A binder that lies across β-strands has to fit whatever side chains rise from them. At this site on a DUF3598 domain-containing protein from Pseudomonadota, aromatic rings and other nonpolar groups are mixed with charged residues. The problem is to cover the greasy surfaces without leaving polar groups stripped of water and short of partners.

Target sequence: MNPIKQFMPALLRHNGIWEGIYHLVDAEGKTLDRHHSCIEVRFPESGSYHYTQKNYFWWGDGRDTHGEYPGVCRDGVLYWDNELIRGKAWSVDELSTVLTWQRHDTPDAYLYELIVINQTNDQRSRTWHWFRDGVIYQRTLIEESKISD

Starting design, a 69-residue minibinder: DMTFEEFKSKFNDNIPEDYLRLLYKLFEFLGGSFEDFAEILKKNRKRFLKYGGYDEDLDEEEFKDFFFK

A model of the two together, with the target as the first chain:
Amino acid sequence: MNPIKQFMPALLRHNGIWEGIYHLVDAEGKTLDRHHSCIEVRFPESGSYHYTQKNYFWWGDGRDTHGEYPGVCRDGVLYWDNELIRGKAWSVDELSTVLTWQRHDTPDAYLYELIVINQTNDQRSRTWHWFRDGVIYQRTLIEESKISD
Amino acid sequence: DMTFEEFKSKFNDNIPEDYLRLLYKLFEFLGGSFEDFAEILKKNRKRFLKYGGYDEDLDEEEFKDFFFK
């Protein structure tokens, strides 16, 4: 029983494997970092998690990293609370989702994220606004295409 | 479990090894057969050609001949 189908159906558009570029910029628009991503998003029919996300990131210099981001849907809100992140997401409309979240590897930062997917569910844009002490100081700009269901 | 050397043998010799190692990591991450992975590359060929710095406008047959054994 997965409550996302009933209470957050817009999220189902995101099912599949996404590939893209993460572009970190400072407040003046100067590039601070850029890396590739491959992200698998699924909505399990059973178990304690209603949303799973597996990320693989790599840089041109050979660095790479991976992570898993399982989530639980309660009362029309998707929550994460694990060793990597803490946060929540909700649908604004059928194409737009907002997240507020925090990374445990950057505990002084608070993130506000907008995700917008297109009508055919094969392109999406994501923007992270990074706040420290209430002040935005950088953004992560993400463009992704679905490469497989 | 396909090794990197087995994976590499599926591609033309002109594809740089550092790029093949990145593709191999994607292959391992995705977890399917090599045939499934090859289909993903072909369907998304413009993207993977761009990442390698190649001509993005190759059609599927040209891509197959360019990339794979």

All structures and effects on binding here come from computation, not experiment. Each step makes one change to the best design so far.

## Step 1: Y51K

What happens when lysine replaces Y51 on the binder's helix 4?

Predicted binding is essentially unchanged, so the starting design stays. Y51 hydrogen-bonds to target E19 and rests against E19 and H36, whereas K51 forms a salt bridge with E19 and leaves H36. The new charge pair may offset the lost ring, although contacts along the binder's helix 2 also shift.

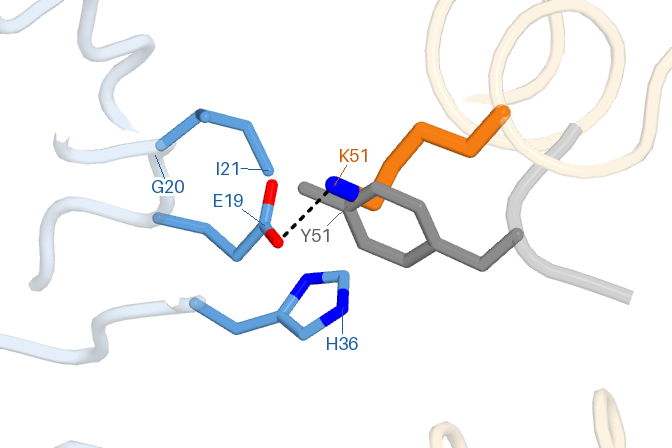
Y51K, with the old side chain in gray, the new one in orange, and target E19, I21 and H36 in blue. These views use one predicted model apiece and draw its polar contacts as dashes; the text follows the consensus of the predictions, so the two can differ.

## Step 2: Y51R

How does arginine fare at the same position?

Y51R leaves predicted affinity about where it was and is not kept. R51 makes a salt bridge with target E19 and touches I21 instead of H36, while helix 2 again rearranges its contacts. In this background, a long positive side chain appears to be an even trade for tyrosine.

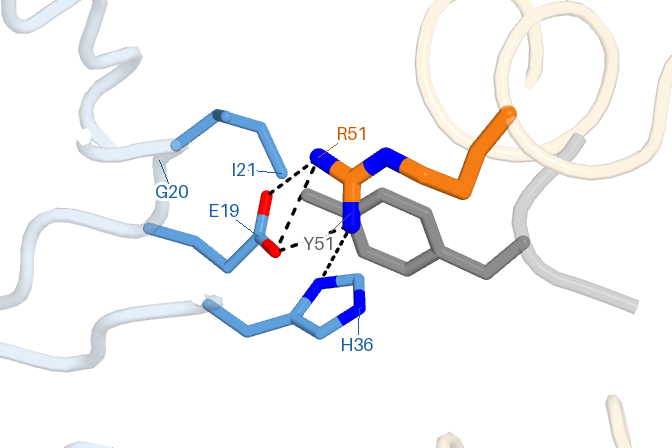
Y51R beside target E19, I21 and H36.

## Step 3: R47T

What does threonine do in place of R47, also on the binder's helix 4?

Predicted binding is improved, and R47T is carried forward. T47 still touches target E19 but gives up arginine's salt bridge to it and hydrogen bond to S145. Meanwhile, binder Y51 shifts its packing from target E19 to W58. That aromatic contact may be worth more than the lost polar bonds, which have to compete with water.

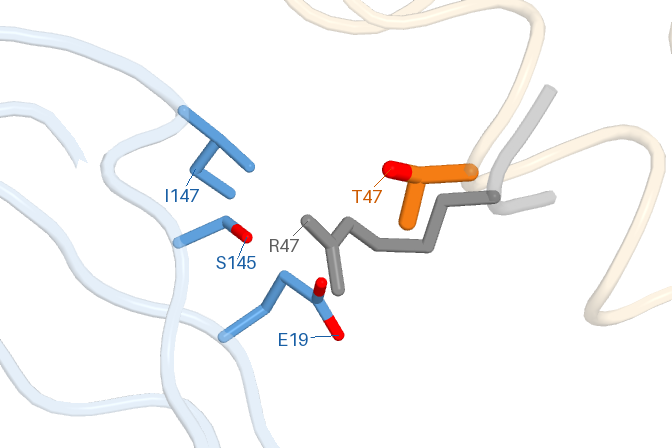
R47T with target E19, S145 and I147.

## Step 4: Y51H

With T47 in the binder, what is the effect of histidine at position 51?

Y51H has lower predicted affinity and is set aside. Histidine keeps the hydrogen bond to target E19 and lies against that residue, but loses tyrosine's contacts with H36 and W58. This suggests that covering those rings matters more than bonding to the glutamate.

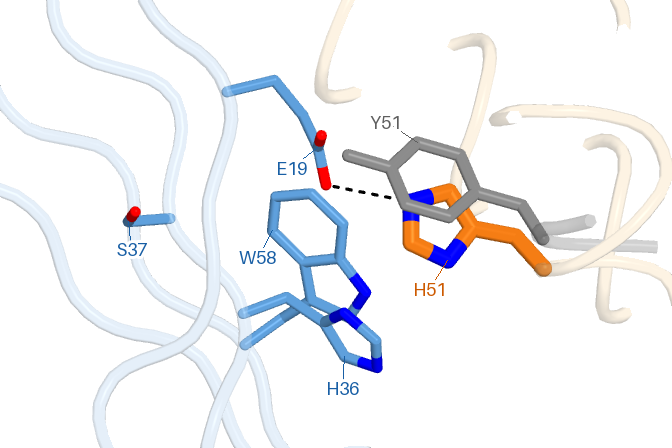
Y51H near target E19, H36 and W58.

## Step 5: N44Y

What follows when the binder's loop residue N44 becomes tyrosine?

Predicted binding is sharply reduced, so N44 stays. Asparagine sits against target I147 and hydrogen-bonds to its backbone. The variant cannot be placed reliably on the target, but a bulky ring plausibly fails to reproduce that short-range bond.

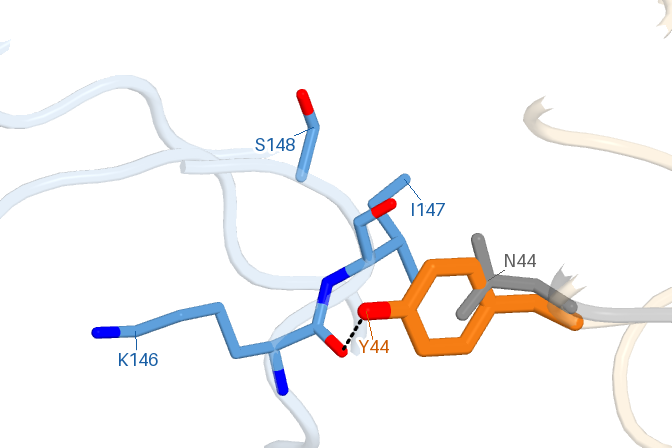
N44Y alongside target K146, I147 and S148.

## Step 6: Y51N

How does a small amide compare with the binder's Y51?

Predicted affinity is far lower with Y51N, which is dropped. No dependable model of the complex emerges. Asparagine can form hydrogen bonds, but is probably too short and polar to cover target H36 and W58 as tyrosine does.

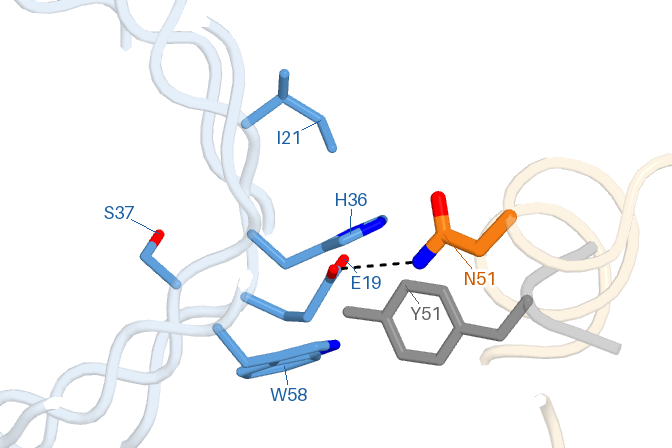
Y51N with target E19, I21, H36 and W58.

## Step 7: I40T

What comes of exchanging I40, on the binder's helix 3, for threonine?

The change reduces predicted binding and is not kept. I40 lies against target I147 and S148, while T40 makes no lasting contact. Both side chains are β-branched, so the loss likely reflects threonine's shorter reach and polar hydroxyl.

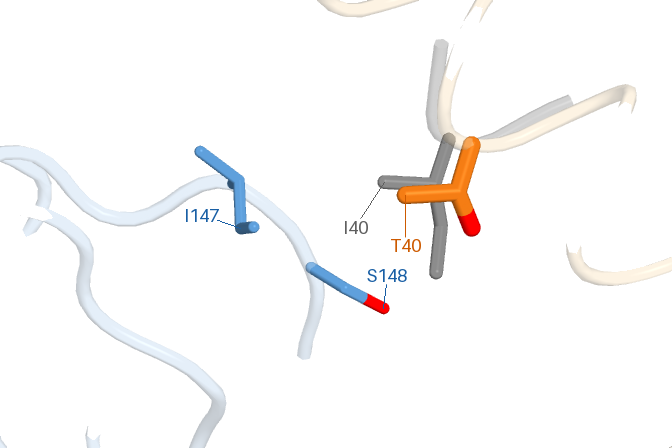
I40T next to target I147 and S148.

## Step 8: L26A

How does the design respond to alanine at L26 in its helix 2?

Predicted binding is greatly reduced, and leucine remains. L26 fits against target C38, Y56 and W58, a largely nonpolar patch. The variant's position is uncertain, but a lone methyl group would presumably leave much of that patch uncovered.

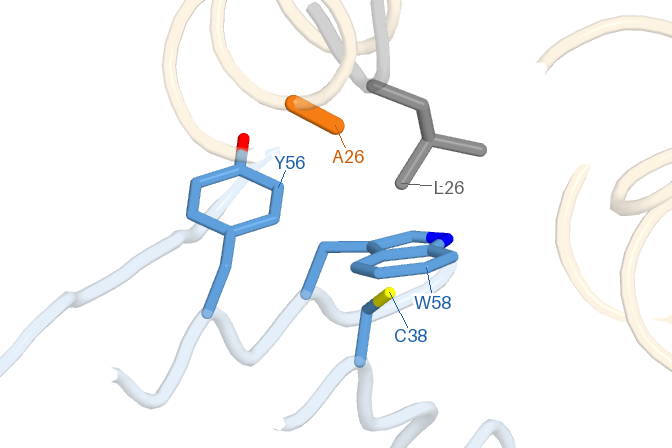
L26A with target C38, Y56 and W58.

## Step 9: K25V

What if the neighboring binder residue, K25, becomes valine?

K25V gives much lower predicted affinity and is discarded. Lysine does two jobs, lying along target Y56 and forming a salt bridge with D64. The variant has no trustworthy bound structure, but valine lacks both the reach and the charge, and is also less suited to a helix.

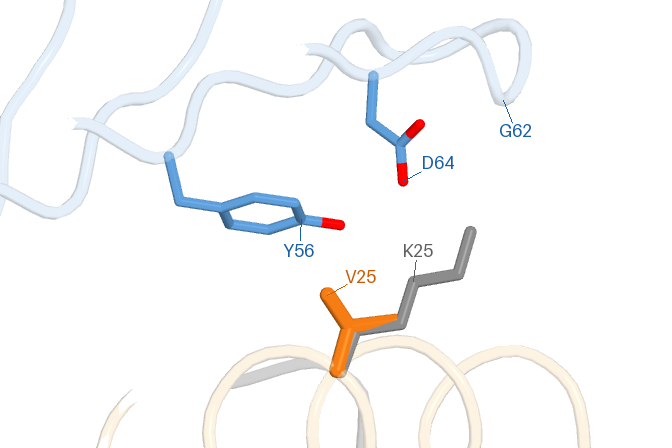
K25V laid onto the earlier design's pose, with target Y56, G62 and D64.

## Step 10: K25W

And what does tryptophan do there?

Predicted binding is again strongly reduced, so the binder keeps K25. Tryptophan could in principle stack on target Y56, but cannot form the salt bridge with D64, and its actual contacts are unresolved. With both a small and a large nonpolar replacement faring badly, the likely requirement is a positive charge on a flexible chain.

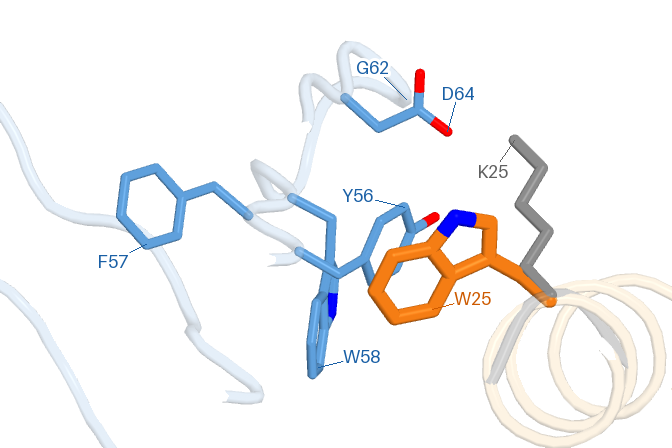
K25W overlaid on the earlier design's pose, with target Y56, W58 and D64.

## Step 11: L22I

How does isoleucine compare with its isomer at L22, on the binder's helix 2?

Predicted affinity is lower, and L22I is left behind. Both residues touch target W58, so the contacts do not explain the difference. Branching nearer the backbone may alter the fit or make the helix less favorable.

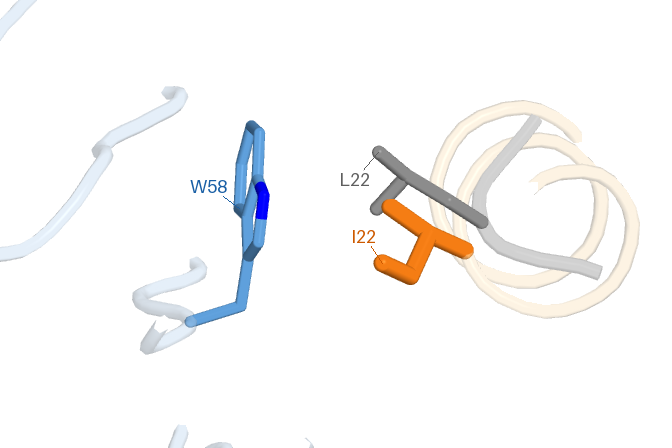
L22I beside target W58.

## Step 12: Y51L

What is the result of putting leucine at binder position 51?

Y51L improves predicted binding and joins R47T in the best design so far. Leucine keeps the contacts with target H36 and W58 while giving up the hydrogen bond to E19. Histidine makes the opposite trade and does worse, which supports the inference that nonpolar packing is what counts here once T47 is present.

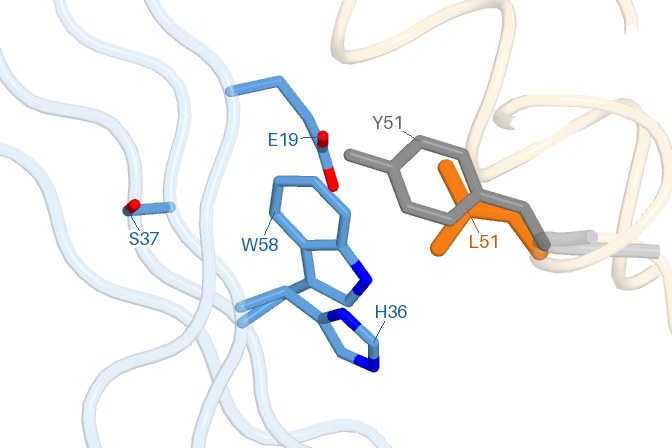
Y51L with target E19, H36 and W58.

## Step 13: F29Y

What does an added hydroxyl do at F29, on the binder's helix 2?

Predicted affinity is far lower with F29Y, so phenylalanine stays. Its ring spans target C38, K54, N55 and Y56. The variant settles into no convincing arrangement, though a snug site might have trouble accommodating an extra polar group.

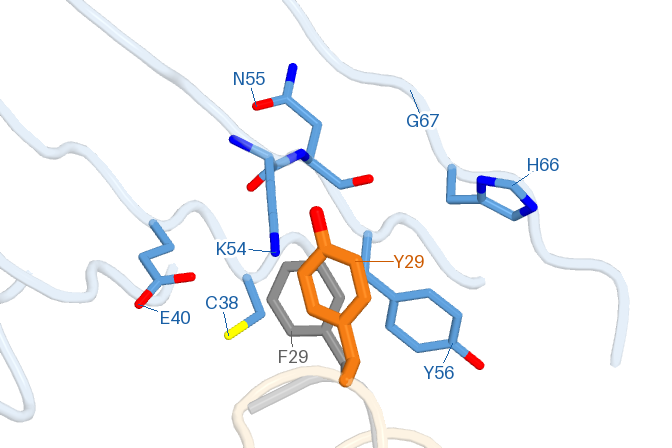
F29Y among target C38, E40, K54, N55 and Y56.

## Step 14: F29L

How does leucine behave in place of that ring?

F29L also reduces predicted binding steeply and is rejected. Its contacts cannot be assigned with confidence. Leucine is nonpolar but smaller and not flat, so covering target C38 and K54 through Y56 seems to depend on shape as well as greasiness.

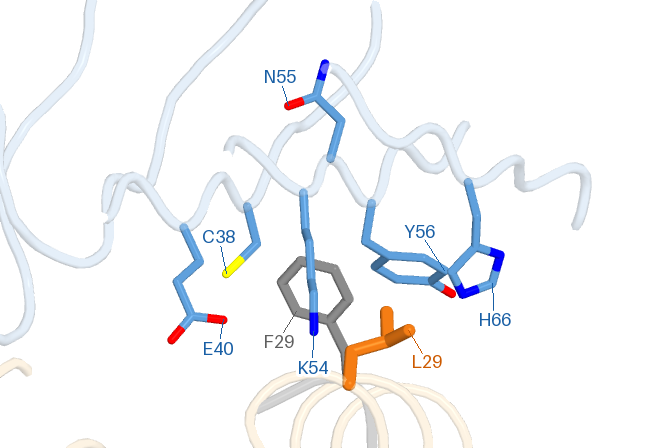
F29L laid onto the earlier design's pose, with target C38, K54, N55 and Y56.

## Step 15: P16S

What happens when serine replaces P16 in a binder loop?

Predicted affinity is higher, and P16S is carried forward with R47T/Y51L. Neither residue makes a persistent contact with the target, so direct contacts offer no explanation. Removing proline's backbone constraint might let the helices settle differently.

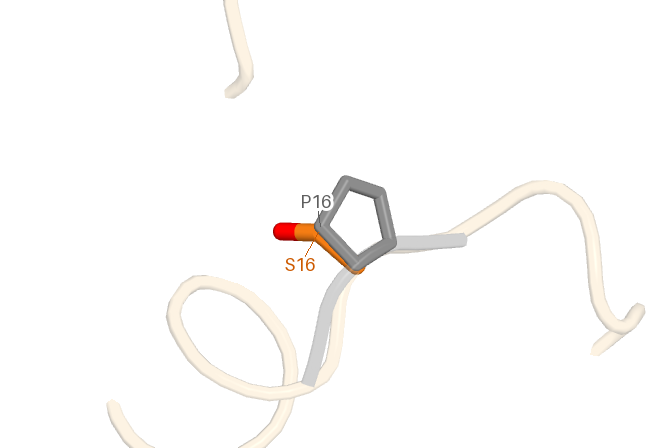
P16S, with no target residue near enough to be drawn.

## Step 16: L22F

What is the effect of an aromatic ring at binder position 22?

Predicted binding is heavily reduced, so L22F is not adopted. F22 still touches target W58, but binder K25 loses its packing against target Y56, and binder L26 loses both target Y56 and W58. The larger ring may prop helix 2 away from the strands.

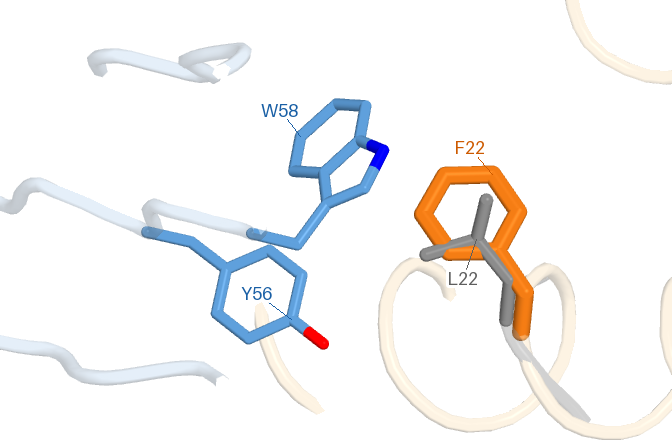
L22F near target Y56 and W58.

## Step 17: F29Y

How does F29Y fare now that the binder carries S16?

Predicted affinity is once more far lower, and F29 is retained. Y29 hydrogen-bonds to the backbone of target K54, N55 and G67 and still lies against K54, N55 and Y56, but loses C38. The added bonds apparently do not repay the lost packing and the cost of taking a hydroxyl out of water.

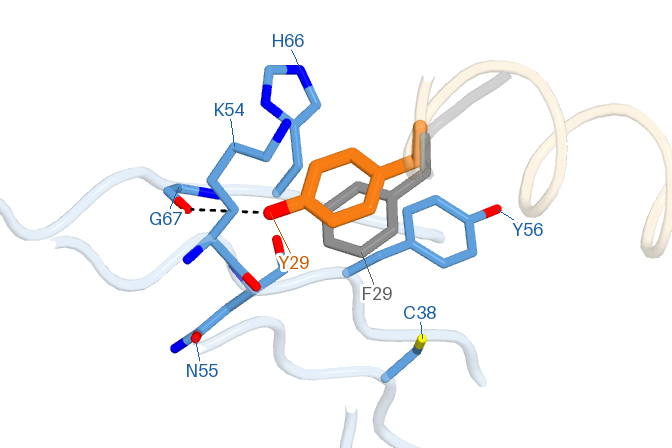
F29Y with target C38, K54, N55, Y56 and G67.

## What this target wants

The best design overall is P16S/R47T/Y51L, with predicted binding much improved over the start.

Final sequence: DMTFEEFKSKFNDNISEDYLRLLYKLFEFLGGSFEDFAEILKKNRKTFLKLGGYDEDLDEEEFKDFFFK

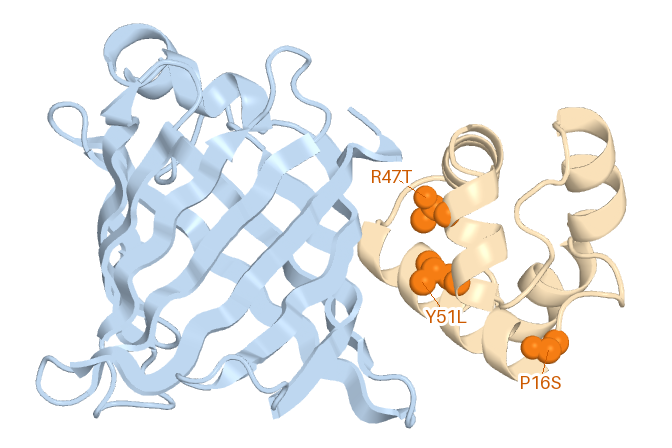
The final complex, with the target in pale blue, the binder in pale orange, and side chains that differ from the start as orange spheres.

The predictions favor a closely fitted helix 2 over the target's C38, Y56 and W58. On the binder, that means leucines at 22 and 26, phenylalanine at 29, and lysine at 25 to pair with target D64. Binder L30 and F48 touch target I17 and I147, respectively, though neither position is tested.

Around target I147, the predictions favor the binder's nonpolar I40 and backbone-bonding N44. On helix 4, they prefer a compact threonine at 47 and, alongside it, leucine at 51 against target H36 and W58. Away from the interface, serine is preferred to proline at binder position 16.

The changes to avoid, by these predictions, are shrinking the binder's nonpolar anchors, adding bulk at 22 or 44, putting isoleucine at 22, making 25 nonpolar, and placing small polar residues at 51. At both 29 and 51, keeping the nonpolar contacts appears to be worth more than a side-chain hydrogen bond.